A site that mixes oily side chains with positive charges, many of them on loops, poses a double problem: a binder must cover nonpolar surface without stranding polar groups away from water. Here the site belongs to a putative oxoacyl-[acyl carrier protein] reductase from Enterobacterales, and the binder is a nanobody.

Target: MNMLNHKMFFFKRNFLLNKYILITGATDGIGKEAAITYAKYGANVILLGKSKKKLVQIKRQIEKNNSNTIVYILVINLESFNHNQYKLIFKQIKNKVPYLHGLLNNAGILGKIDPIIKQKPKIWKKVINVNLNGSFMITQTFLPLILKAKNPSIIFTTSGTTPNGRANWGPYAISKFAIEGFMKVLSAEYPSSKLRVNCINPGSIKTKMRKIAFPTENNYALMQPKDIMYFYLYLMSNISKNKTGIRFDVKKLVKFIFN

Starting nanobody: QVQLQESGGGLVQPGGSLRLSCAASGFTFSDYFMSWVRQAPGKGLEVVSDIAGDGSAIYYADSVRGRFTISRDNAKNTLYLQMNSLKPEDTAVYYCAKNDYDNKGTLLIYRGPGTQVTVSS

Every structure and outcome here is computed, a plausible estimate rather than a measurement. Numbering runs sequentially along each chain, not by an antibody scheme. Each candidate changes the nanobody and is compared with the template, the best design so far.

## Candidate 1: Position 101

Tyr101Leu replaces an aromatic ring in CDR3 with a branched chain. The starting design has no reliable placement on the target, so its contacts are unknown. On this prediction, the change would weaken binding. The candidate cannot be placed either, leaving the loss unexplained.

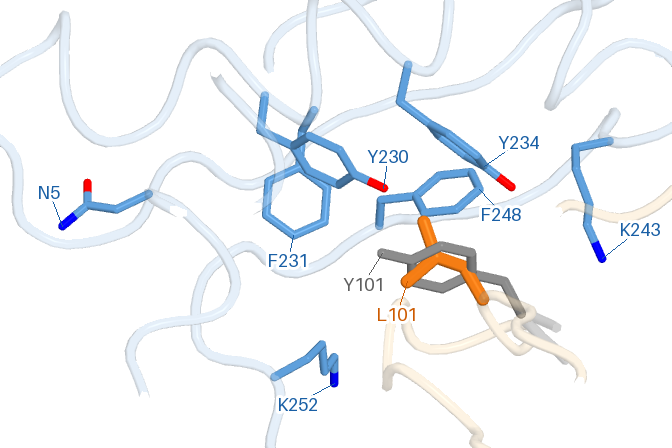
Tyr101Leu, with the old side chain gray, the new one orange, and target residues including Tyr230, Phe231 and Tyr234 blue. Throughout, dashed lines are the polar contacts of just the one model drawn; the discussion ignores those that don't recur across predictions.

## Candidate 2: Positions 102 and 108

Asp102Val and Leu108Tyr remove a charge and add a ring in CDR3, at positions with no known partners. Once they are introduced, the modelled interaction weakens. No dependable geometry emerges to say why.

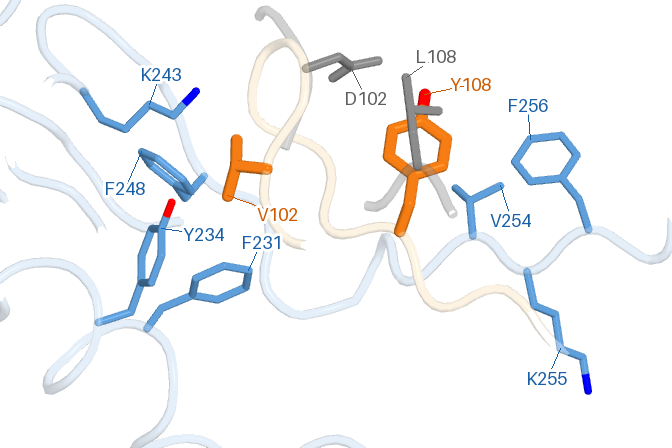
Leu108Tyr and Asp102Val, with target Lys243, Val254, Lys255 and Phe256.

## Candidate 3: Position 100

Asp100Asn neutralizes another CDR3 acid of unknown contacts while preserving its shape. The expectation is that it weakens binding. The placement stays uncertain, and the starting design remains the template.

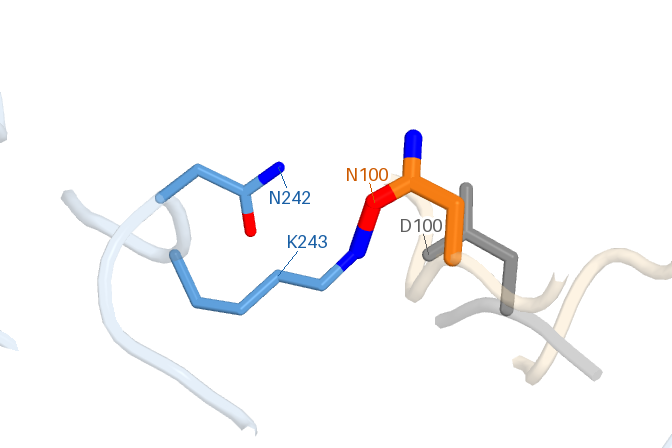
Asp100Asn, with target Asn242 and Lys243.

## Candidate 4: Positions 33, 99 and 101

Phe33Gln in CDR1 accompanies Asn99Gln and Tyr101Phe in CDR3; none of the old residues has assignable contacts. In the model, these changes render the binder far stickier toward the target.

A well-defined complex now appears. Phe101 nestles against target Tyr230, Phe231, Tyr234 and Phe248, and its backbone hydrogen-bonds to target Lys243. Gln33 lies against target Phe10 and bonds to its backbone, while Gln99 only grazes target Phe9 and Tyr230. A ring without a hydroxyl may be easier to bury among aromatic neighbors, but the credit cannot be divided. All three changes enter the template.

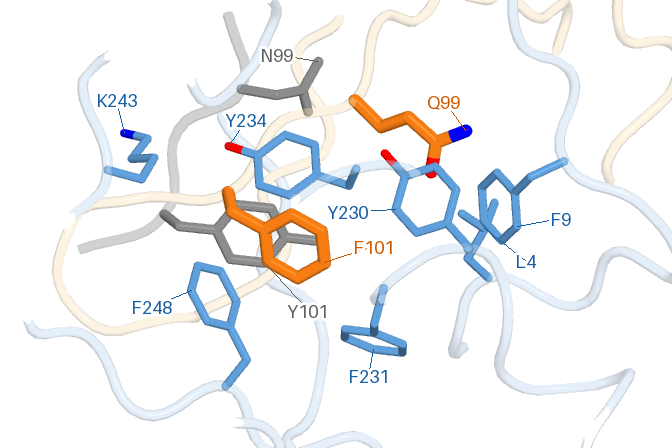
Tyr101Phe and Asn99Gln, with target Phe9, Tyr230, Phe231, Tyr234 and Phe248.

## Candidate 5: Positions 57, 102 and 108

The changes are Ala57Leu, Asp102Gln and Leu108Val. In the template, Ala57 of CDR2 rests on target Phe10, Asp102 brushes target Lys243 and Ile246, and Leu108 lies against target Lys255 and Ile257. Binding is predicted to be much weaker, and the defined complex disappears. Crowding at 57 or shorter reach at 108 could contribute.

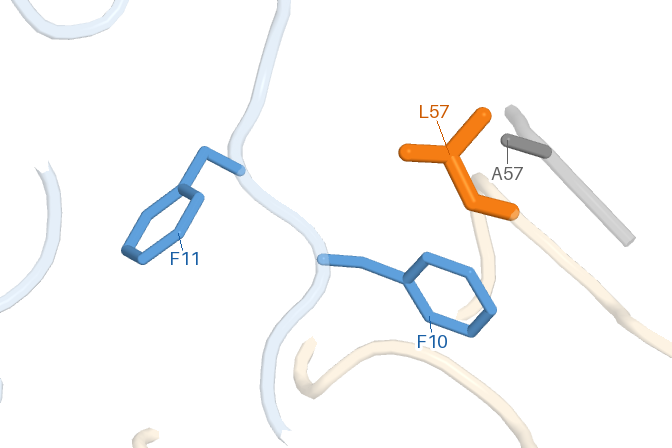
Ala57Leu, with target Phe10 and Phe11.

## Candidate 6: Positions 104 to 106

Lys104Val, Gly105Leu and Thr106Ile make a stretch of CDR3 hydrophobic. Thr106 and the backbone of Lys104 hydrogen-bond to target Lys252, Thr106 also meets target Lys255, and Gly105 skims the target strand from Ile246 to Asp249. With these changes in place, the computed interaction weakens sharply, and no trustworthy placement remains. Perhaps the loop needs the smallness and flexibility of glycine, though that change is not tested alone.

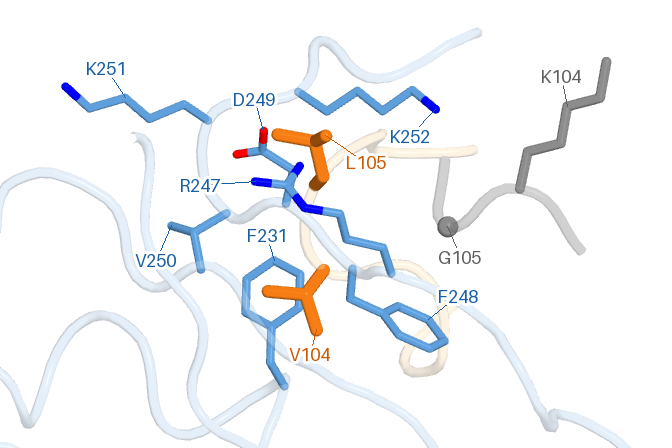
Gly105Leu and Lys104Val, laid onto the template's pose, with target Arg247, Phe248, Asp249 and Lys252.

## Candidate 7: Leucine at 101

Phe101Leu alone replaces the ring that sits against the target's aromatic cluster. The forecast is a large loss of binding, with no settled complex. Leucine also fares worse than tyrosine in the first candidate, which suggests that hydrophobicity is not enough and that this position needs a broad, flat ring.

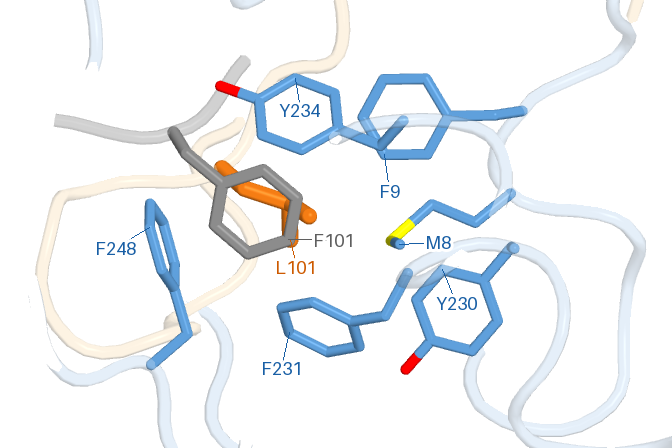
Phe101Leu, with target Tyr230, Phe231, Tyr234 and Phe248.

## Candidate 8: Positions 101, 103 and 106

Phe101Tyr returns a hydroxyl to the ring at the aromatic cluster, while Asn103Ser and Thr106Asp replace residues that hydrogen-bond to target Lys243 and Lys252, respectively. As modelled, the binder becomes far less sticky and loses its clear placement. Burying the hydroxyl may be costly, but disturbed hydrogen bonds could equally be responsible.

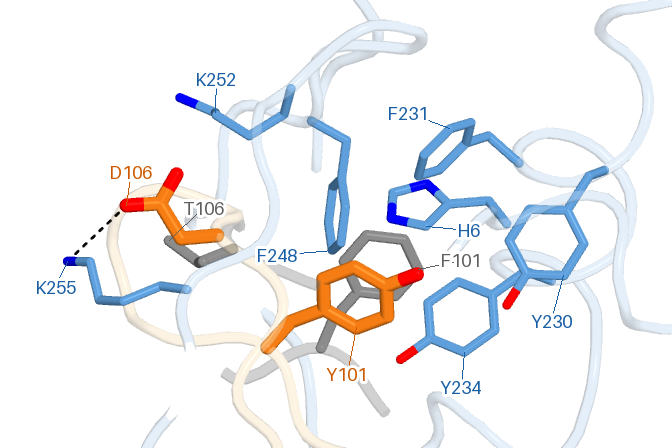
Phe101Tyr and Thr106Asp, with target Tyr230, Tyr234, Phe248, Lys252 and Lys255.

## Candidate 9: Positions 50, 102 and 103

Asp50Tyr enlarges a CDR2 residue that hydrogen-bonds to target His6. Asp102Arg and Asn103Asp rearrange charge beside target Lys243, which Asp102 grazes and Asn103 bonds to. On this prediction, the set would make binding far weaker. No new contacts can be trusted, so ring bulk and repulsion between arginine and nearby target lysines are only possible causes.

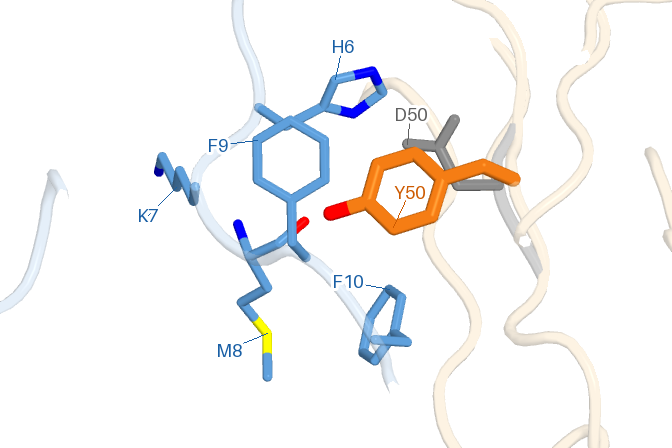
Asp50Tyr, laid onto the template's pose, with target His6 through Phe10.

## Candidate 10: Positions 50, 99 and 102

Asp50Asn alters the partner of target His6, while Gln99Ser and Asp102Gly shorten two residues in only glancing contact. Once they are introduced, the predicted interaction persists essentially unaltered.

Asn50 now bonds to the backbone of target Lys7 and leans on Phe10, and binder Ser99, Gln33, Val37 and Val47 gain contacts with target Met8. Hydrogen bonds from binder Thr106 to target Lys252 and from binder Arg111 to target Asn259 vanish. Gains and losses may cancel, and the template stays as it is.

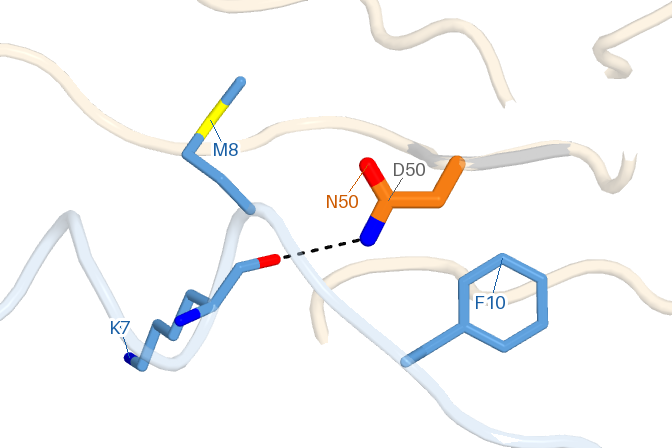
Asp50Asn, with the template laid onto the new pose beside target Lys7, Met8 and Phe10.

## Candidate 11: Threonine at 101

Phe101Thr exchanges the ring at the aromatic cluster for a small, partly polar side chain. The expectation is that binding weakens greatly. The complex again becomes indeterminate, consistent with a need for aromatic surface here.

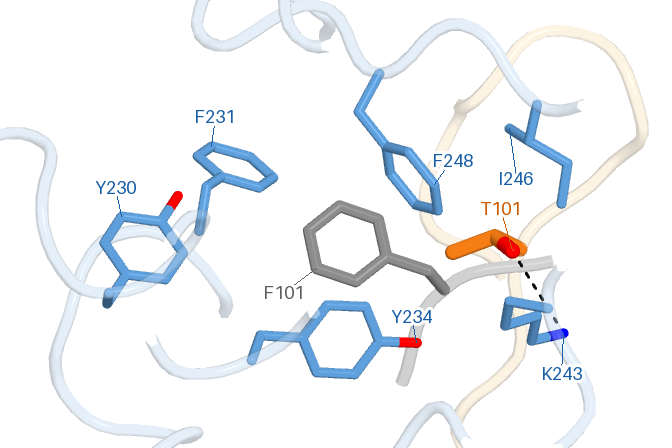
Phe101Thr, with target Tyr230, Phe231, Tyr234 and Phe248.

## Candidate 12: Positions 104 and 109

Lys104Ser trims a residue whose backbone bonds to target Lys252. Ile109Met replaces one that touches target Leu4, Val254 and Phe256 and pairs, backbone to backbone, with target Lys255 and Ile257. In the model, the two changes render the binder much stickier.

Met109 keeps the backbone pairing and contacts target Leu4, His6 and Phe256, while Ser104 merely brushes target Ile246 and Arg247. Framework Val37 and Leu45 gain contacts with target Phe256 and Leu4, respectively, and Gln33 bonds to the backbone of target Met8, although hydrogen bonds to target Lys252 and Asn259 are lost. Flexible methionine may fit better, or removing a positive charge may ease repulsion. Both changes enter the template.

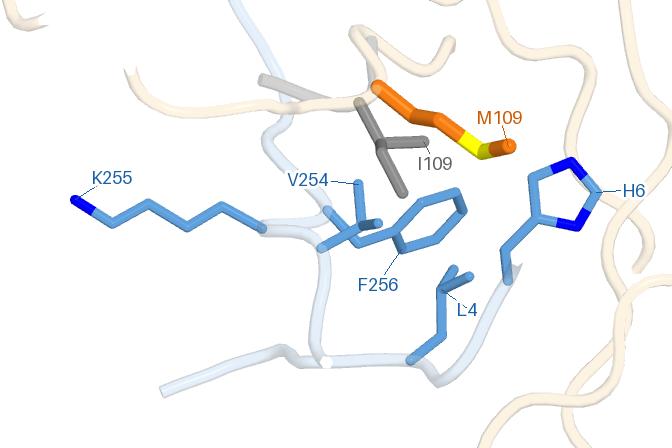
Ile109Met, with target Leu4, His6, Val254, Lys255 and Phe256.

## Candidate 13: Position 31

Asp31Gly removes the CDR1 carboxylate that forms a salt bridge with target Lys12. By this calculation, binding would be far weaker. Gly31 holds no steady contact, and neighboring Tyr32 loses target Ile239. Gains elsewhere, including a salt bridge from binder Asp100 to target Lys243, do not compensate. The original charge pair probably anchors CDR1, and glycine may also loosen the loop.

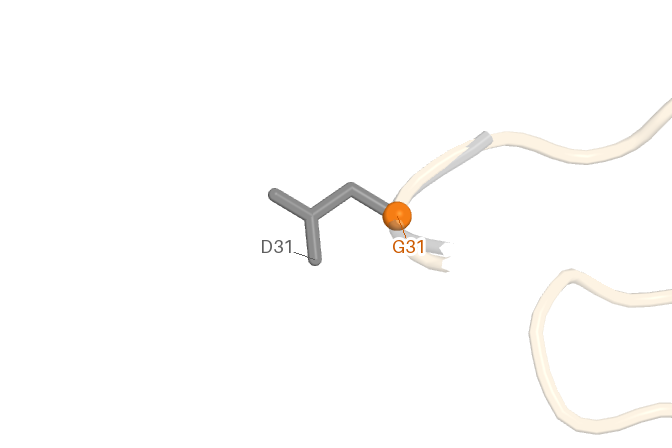
Asp31Gly, with the template laid onto the new pose and no target residue near enough to draw.

## Candidate 14: Position 108

Leu108Ile moves the branch point of a side chain that, in the current template, rests only on target Lys255. Once it is introduced, the computed interaction strengthens.

Ile108 touches both target Lys255 and Ile257. Binder Asp54, Tyr59 and Phe101 gain contacts with target Arg13, His6 and Phe9, respectively, while Met109 gives up target Leu4 and His6. Branching at the beta carbon favors an extended chain and may support the adjacent backbone pairing. Valine shares that branching but is shorter, and its poor result comes alongside other changes. The isoleucine is kept.

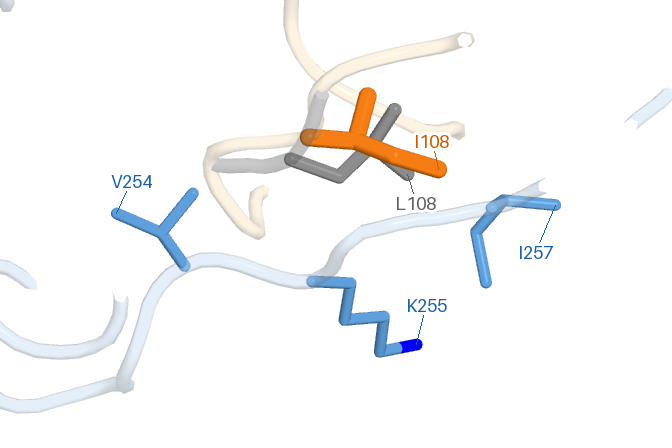
Leu108Ile, with target Val254, Lys255 and Ile257.

## What the target asks of a binder

The best design is candidate 14, predicted to bind far better than the start. It carries Phe33Gln, Asn99Gln, Tyr101Phe, Lys104Ser, Leu108Ile and Ile109Met.

Final nanobody: QVQLQESGGGLVQPGGSLRLSCAASGFTFSDYQMSWVRQAPGKGLEVVSDIAGDGSAIYYADSVRGRFTISRDNAKNTLYLQMNSLKPEDTAVYYCAKQDFDNSGTLIMYRGPGTQVTVSS

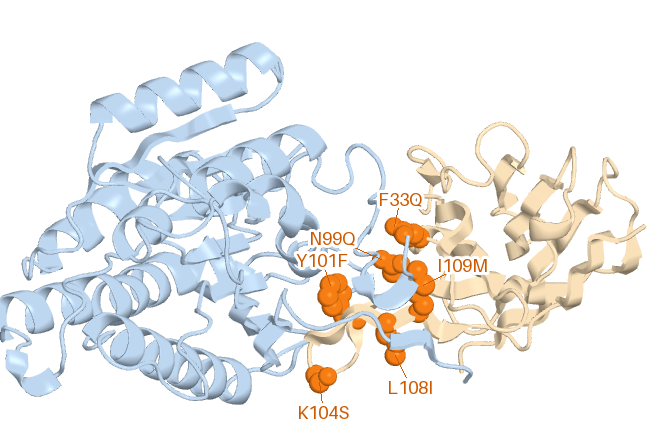
The final complex, with the target pale blue, the binder pale orange and the changed side chains as orange spheres.

Single changes give the clearest guidance. The predictions favor phenylalanine at binder position 101 against the target's aromatic cluster, aspartate at 31 opposite target Lys12, and isoleucine at 108 across target Lys255 and Ile257. Grouped changes support, less directly, glutamines at 33 and 99 to bond with the backbone of the target's N-terminal loop, a small neutral residue at 104, and methionine at 109 against target Phe256.

The predictions disfavor losing the ring at 101 or the acid at 31. More tentatively, they warn against bulk at 50, 57 and 105. Added hydrophobicity alone is not expected to satisfy this site, which appears to reward nonpolar groups of matching shape held beside well-placed polar partners.